The target is a gamma-glutamylcyclotransferase AIG2-like domain-containing protein from Bacteroidota.

Target sequence: MVHLFSYGTLQKEQVQLETFGRLLEGEKDILTGYTMKMVEITDPEVLRKSNQKYHPILELSGDSSDEVEGMLFEVTEEEILRADEYEVDDYKRIETVFKSGKKGFIYVAK

Starting nanobody, numbered sequentially along the chain: QVQLVETGGGLVQPGGSLRLSCTASGFTFSSYNMHWVRQAPGKGLEWLSSITRREGFTSYADSVKGRFTISRDNAKNTLYLQMNSLQPDDTAVYFCARFSGTLNYLYFDYWGQGTQVTVSS

Predicted complex (target, then binder):
Amino acid sequence: MVHLFSYGTLQKEQVQLETFGRLLEGEKDILTGYTMKMVEITDPEVLRKSNQKYHPILELSGDSSDEVEGMLFEVTEEEILRADEYEVDDYKRIETVFKSGKKGFIYVAK
Amino acid sequence: QVQLVETGGGLVQPGGSLRLSCTASGFTFSSYNMHWVRQAPGKGLEWLSSITRREGFTSYADSVKGRFTISRDNAKNTLYLQMNSLQPDDTAVYFCARFSGTLNYLYFDYWGQGTQVTVSS
């Protein structure tokens, strides 16, 4: 088992089912050294169908006092490969240590 | 210029089958995860199934698992949904959608116009 951090929609049960085919077990945790920015969605068709105006992105700040709250999920090594294929090519998986002291993975922009 | 066009809907009796197609143009189809979503009359959108860009993984909503099969042919730029054992509750407009979000952000940037599926005796 490894850990995968989510600051966004993977925390929703439906996204877990879409991605992994099961509900995930996890605990709250904190990513340090990053800030979360909300970026406006401007495509009219997306706005109409999704009813979402903004989406999150992570930005590396380098300041350990910057924190992003999220969930640290337990996944299998096979499931992390499933996540790698599901994630867009513009993102990469990195490993880090969260505020709890646990190690785990996050996806960040390349 | 991105277009997604669903075809294959129609009227079918309970227990019947239909195969939906979604023909893609204006982008590199094989670079995108694709999804099927439906909207029943007077209801919100219901996610049904996804397939990864390299076909390594598929996922299904519990409501259709075992009855519906998603597939794709990247050489023909076409996404498919084989629907078996159809019931009246499957009556809806069926959309294909291109996923361009991330694991932390559900984002479908292009949708087809939809194709009507009606299951009625």

Every structure and every effect on binding described here is a computer prediction rather than a measurement.

Round 1 makes the change T102G in the nanobody's CDR3, where the threonine rests against target E87 and Y91. Predicted affinity is about the same, so the starting sequence remains the working design. The glycine only grazes target T9, Y86 and E87, which suggests that the threonine side chain adds little overall.

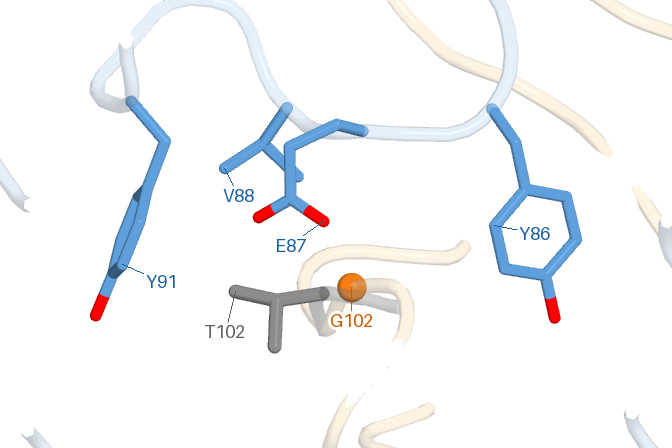
T102G beside target Y86, E87, V88 and Y91, with the old side chain in gray, the new residue in orange and the target's residues in blue. In every panel, a dashed line is a polar contact in that particular model; some don't hold up in repeat predictions, and the text doesn't count them.

Round 2 tries E55T in CDR2, replacing a glutamate that just brushes target E85. Predicted affinity is essentially unchanged, and the change is dropped. The threonine hydrogen-bonds to target E85 and lies against it, but binder T52, F57 and T58 each give up a contact, so gains and losses may cancel.

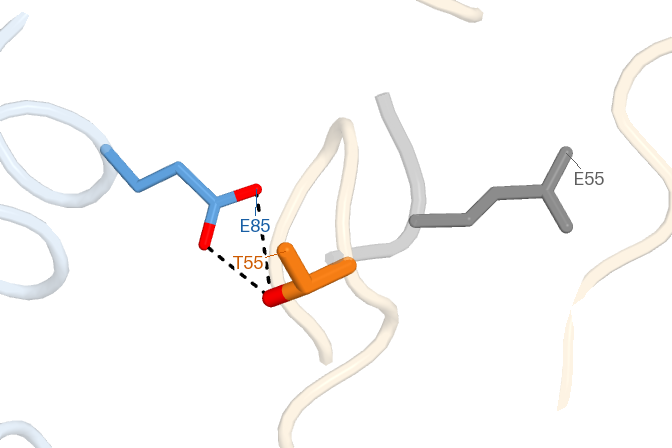
E55T next to target E85.

Round 3 combines R53D and F108A. Binder R53, in CDR2, hydrogen-bonds to the backbone of target E85 and E87 and forms a salt bridge with D89, while F108 in CDR3 grazes target V46. The pair lowers predicted affinity and is set aside. No reliable bound structure emerges. An aspartate could be repelled by this acidic stretch, though the two changes cannot be separated.

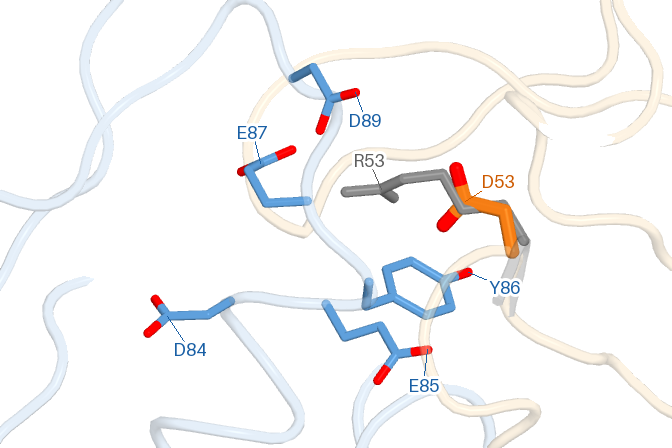
R53D laid onto the earlier design's pose, with target D84, E85, Y86, E87 and D89.

Round 4 pairs T52K with T102R. In CDR2, T52 hydrogen-bonds to target E85 and sits against E85 and Y86; binder T102 contacts target E87 and Y91. Predicted affinity is lower, and the variant cannot be placed with confidence. Positive charges might seem suited to these glutamates, but one or both long side chains may lack room.

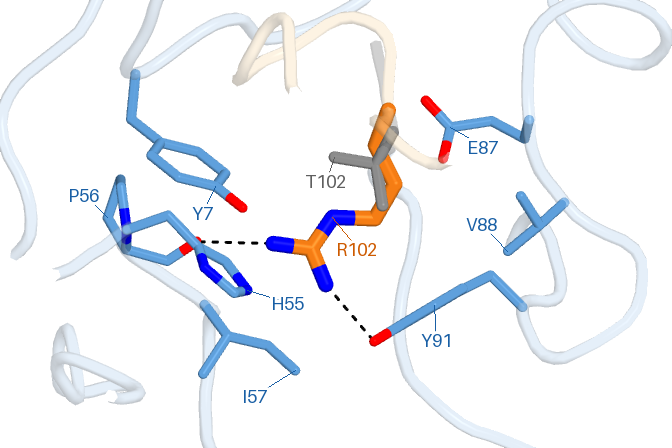
T102R among target Y7, H55, P56, I57, E87, V88 and Y91.

Round 5 introduces F57D in CDR2, where the phenyl ring lies across target L81, R82 and E85. The result is lower predicted affinity, with no dependable model of the complex. Aspartate probably fails both by removing a broad nonpolar surface and by bringing a negative charge toward target E85.

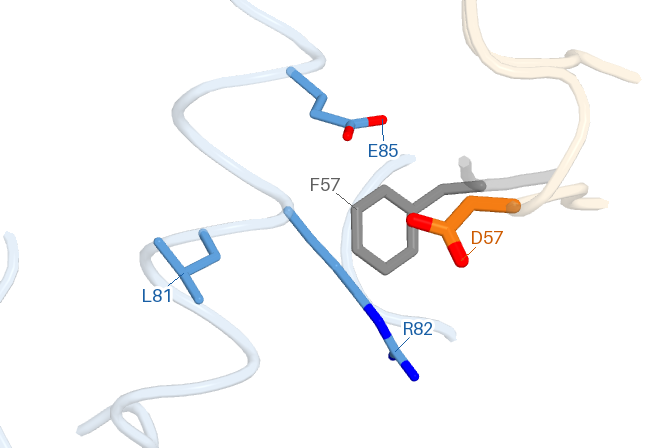
F57D with target L81, R82 and E85.

Round 6 combines T102R with N104Y in CDR3. Binder T102 touches target E87 and Y91, while N104 fits against target Y7 and G8 and hydrogen-bonds to their backbone, as well as to S6 and T9. Predicted affinity is lower, so the starting sequence stays. The binding mode is uncertain, but tyrosine is unlikely to reproduce the bonds of a compact amide, and the arginine may share the blame.

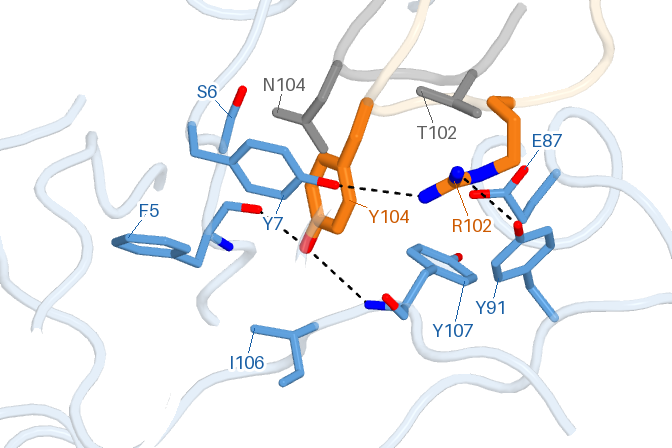
N104Y and T102R with target F5, S6, Y7, E87, Y91, I106 and Y107.

Round 7 makes R53K, replacing the arginine that reaches target D89 and the backbone of E85 and E87. Predicted affinity is higher, and this variant becomes the working design. Lysine keeps the backbone hydrogen bonds, though this model lacks its salt bridge, and binder N33 in CDR1 now leans on target Y86. A positive charge plausibly suits the acidic surroundings, but the contacts do not clearly explain why lysine does better.

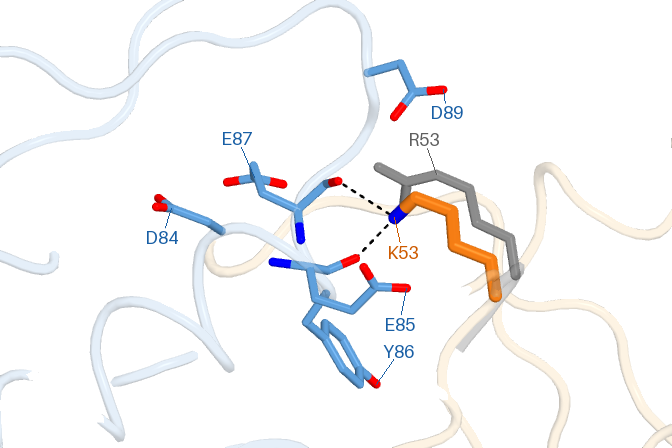
R53K beside target D84, E85, Y86, E87 and D89.

Round 8 changes two CDR2 neighbors, R54D and E55Y. Both original residues hydrogen-bond to target E85 through their backbone. R54 also forms a salt bridge with target D89, while E55 lies against target E85 despite their like charges. Predicted affinity is much lower than for the working design, and no trustworthy pose results. Reversing the charge that faces target D89 is a likely cause, although the tyrosine may also contribute.

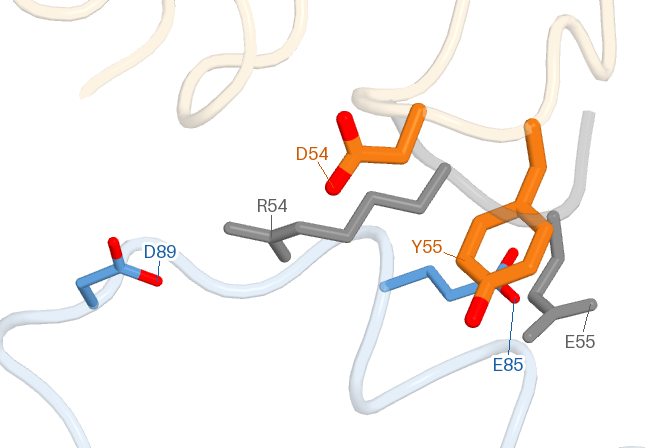
R54D and E55Y with target E85 and D89.

Round 9 tests T52N with N104F. Binder T52 rests on target E85 and Y86, and N104 holds its hydrogen bonds along target S6 to T9. This variant has far lower predicted affinity and no well-defined placement. A phenyl ring cannot supply the amide's hydrogen bonds, which may explain part of the loss; the share due to T52N is unknown.

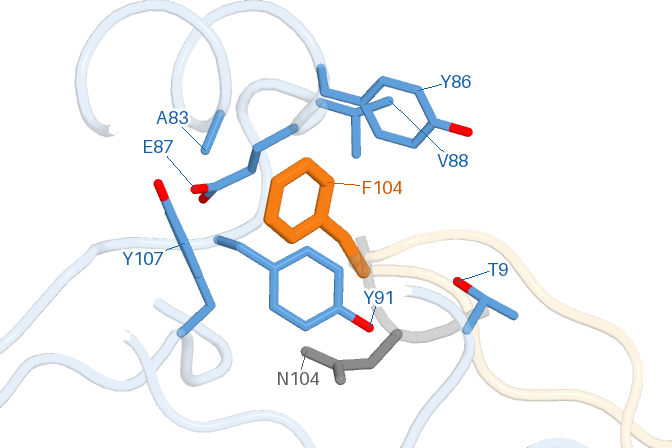
N104F with target T9, A83, Y86, E87, V88, Y91 and Y107.

Round 10 joins L103I and N104D in CDR3. The leucine nestles among target T19, A83, Y86, E87 and Y107, with its backbone bonded to T9, L10 and E87, while the asparagine engages target S6 to T9. Predicted affinity is much lower, and the complex cannot be modelled reliably. Both changes preserve size, yet isoleucine branches closer to the backbone and aspartate trades a hydrogen-bond donor for a charge. Either could upset a close fit.

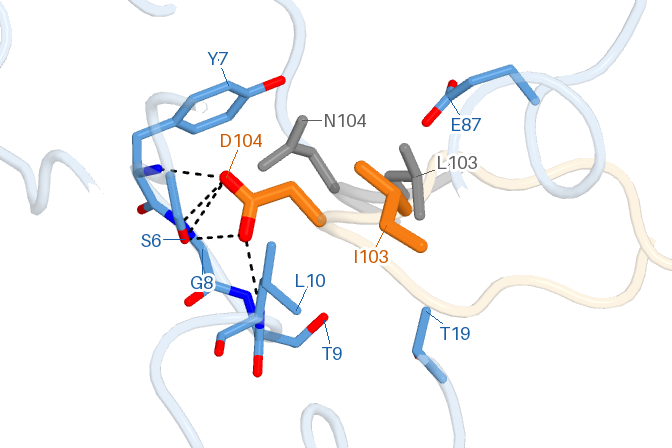
L103I and N104D with target S6, Y7, G8, T9, L10, T19 and E87.

Round 11 makes L103N and N104Y, again replacing the leucine beside target A83 and Y86 and the asparagine bonded to target S6 through T9. Predicted affinity is far lower, with no convincing bound arrangement. A polar amide may be a poor substitute for the enclosed leucine, and a ring may be too large at binder position 104.

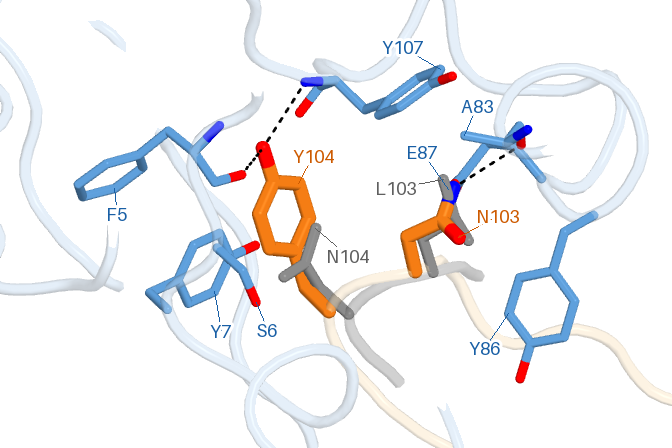
L103N and N104Y with target F5, S6, Y7, A83, Y86, E87 and Y107.

Round 12 applies F57D to the working design carrying K53, in which the ring contacts target R82 and E85. Here predicted affinity is much lower, and the phenylalanine stays. The pose is again unresolved, and lost packing and charge repulsion remain the likely reasons.

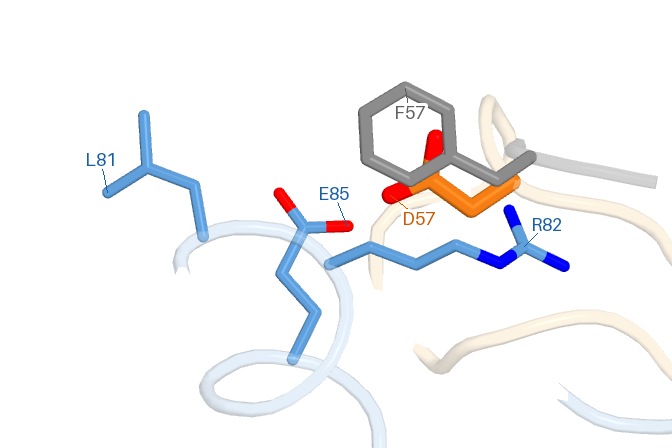
F57D near target L81, R82 and E85.

Round 13 combines T102G and L106G in CDR3. Binder T102 now touches target Y91, while L106 lies against target T9 and V15 and bonds through its backbone to T9 and Q52. Predicted affinity is much higher, and both changes join K53 in the working design.

G102 only skims target Y86, E87 and V88, and G106 keeps the backbone bond to target Q52. Binder Y107 gains contact with that glutamine, and binder S59 shifts its hydrogen bond from the backbone of target E18 to that of G21, although some packing on target T19 and I41 is lost. The glycines may let the loop settle with less strain. Because T102G alone made little difference in the starting sequence, the gain probably involves L106G, alone or in combination.

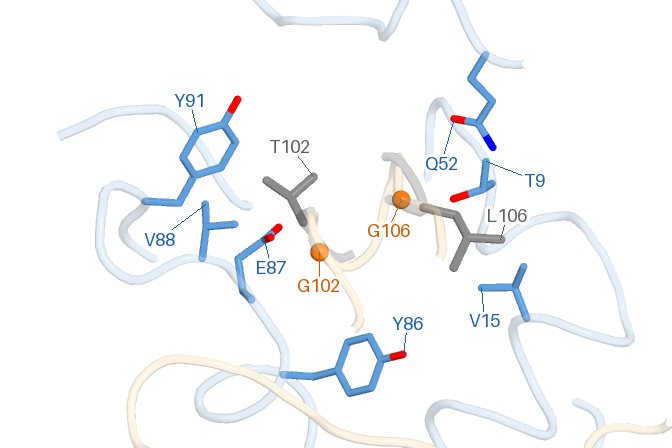
L106G and T102G with target T9, V15, Q52, Y86, E87, V88 and Y91.

Round 14 makes T52H, at the threonine that touches and hydrogen-bonds to target E85. This single change leaves predicted affinity far lower and yields no reliable pose. The imidazole ring is probably too bulky, a reading consistent with the earlier pairs that put lysine or asparagine here.

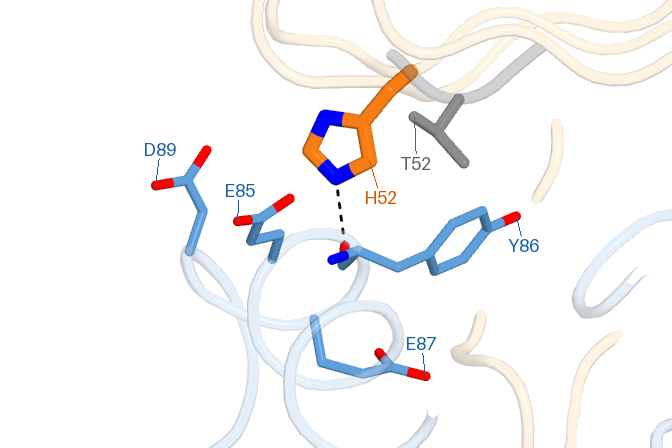
T52H beside target E85, Y86, E87 and D89.

Round 15 tries E55P, where the glutamate lies against target E85 and bonds to it through the backbone. Predicted affinity holds about level, and the working design keeps E55. Proline, which has no backbone NH, makes only slight contact with target E85. Binder G56 gains a backbone bond to that residue as R54 loses one, so the loop seems able to redistribute its contacts.

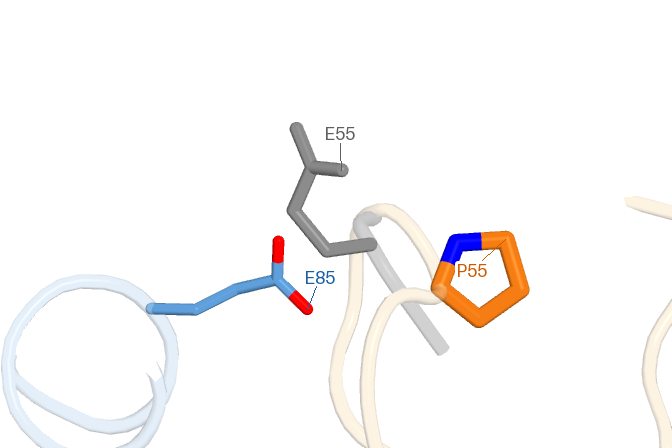
E55P next to target E85.

Round 16 pairs G106N with D109E in CDR3. The glycine's backbone bonds to target Q52, and the aspartate lightly brushes target V46 and K49. Predicted affinity is much lower, and neither change is kept. N106 retains the backbone bond, while E109 finds no lasting partner on the target. Binder F99 trades its contact with target Y86 for one with E18, and binder N104 loses its packing against target G8. A side chain at position 106 may disturb the loop, but D109E could also be responsible.

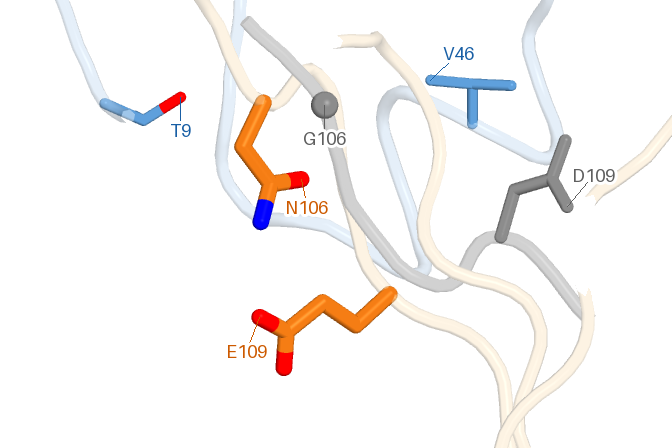
G106N and D109E with target T9 and V46.

Round 17 introduces S59D in CDR2, where the serine hydrogen-bonds to the backbone of target G21. The variant's predicted affinity is far lower, so the serine stays. Aspartate keeps that bond, rests against target F20 and G21 and adds a salt bridge with R82, while binder H35 loses contact with target E18. These contacts do not explain so large a loss, though stripping water from a carboxylate may cost more than the salt bridge returns.

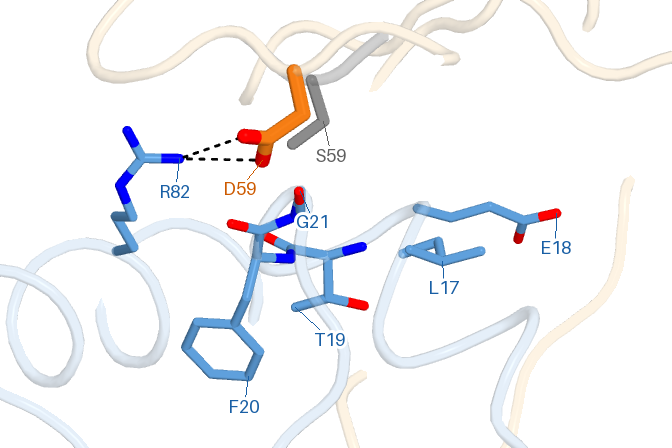
S59D with target L17, E18, T19, F20, G21 and R82.

Round 18 combines T52L and F99R. Binder T52 touches and hydrogen-bonds to target E85, and F99 in CDR3 sits against target Y86. Predicted affinity is much lower, and the working design stands. Leucine contacts target R82, E85 and Y86 but lacks the hydrogen bond. Arginine lies against and bonds to target Y86 and forms a salt bridge with E18, while binder S59 loses its bond to target G21 and binder N104 loses one to target T9. The longer side chains may displace better contacts nearby, though neither can be singled out.

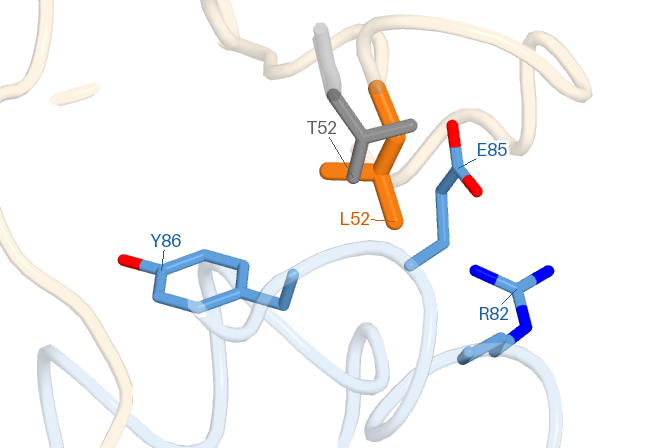
T52L with target R82, E85 and Y86.

The best design overall is the one from round 13, carrying R53K, T102G and L106G. Its predicted affinity is much higher than that of the starting nanobody, and its interface is modelled with confidence.

Final sequence: QVQLVETGGGLVQPGGSLRLSCTASGFTFSSYNMHWVRQAPGKGLEWLSSITKREGFTSYADSVKGRFTISRDNAKNTLYLQMNSLQPDDTAVYFCARFSGGLNYGYFDYWGQGTQVTVSS

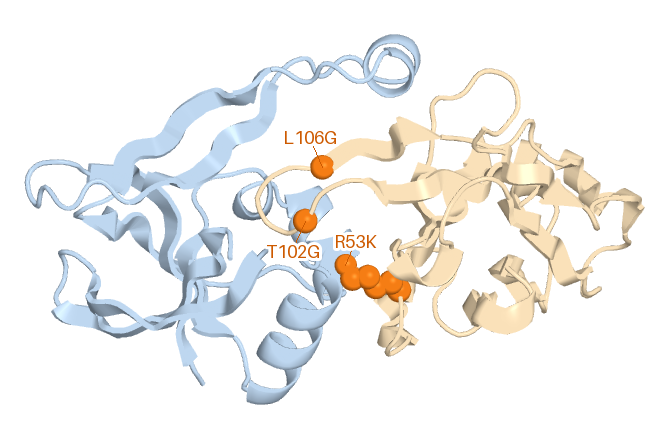
The whole final complex, with the target in pale blue, the binder in pale orange and the side chains that differ from the start as orange spheres.

Against this target, the predictions favor a CDR3 anchored by L103 and N104. The leucine supplies nonpolar packing among target A83, Y86, E87 and Y107, and the asparagine supplies compact hydrogen bonding along target S6 to T9. Every variant that replaces either has lower predicted affinity, although each carries two changes. Around this anchor, glycines at binder positions 102 and 106 are favored together. Target Y86 is also held by binder N33, H35 and F99.

In CDR2, which faces the target's acidic E85, E87 and D89, the predictions favor a small hydrogen-bonding threonine at 52, lysine over arginine at 53, a retained arginine at 54, an aromatic ring at 57 and a neutral serine at 59. Binder position 55 is more tolerant, accepting threonine or proline. The predictions argue against extra bulk at binder position 52 and against aspartate at 57 or 59. On the weaker evidence of paired changes, they also disfavor aspartate at 53, 54 or 104, arginine at 102 and aromatic rings at 104. An added salt bridge is no assurance of higher predicted affinity here, where fit appears to matter as much as charge.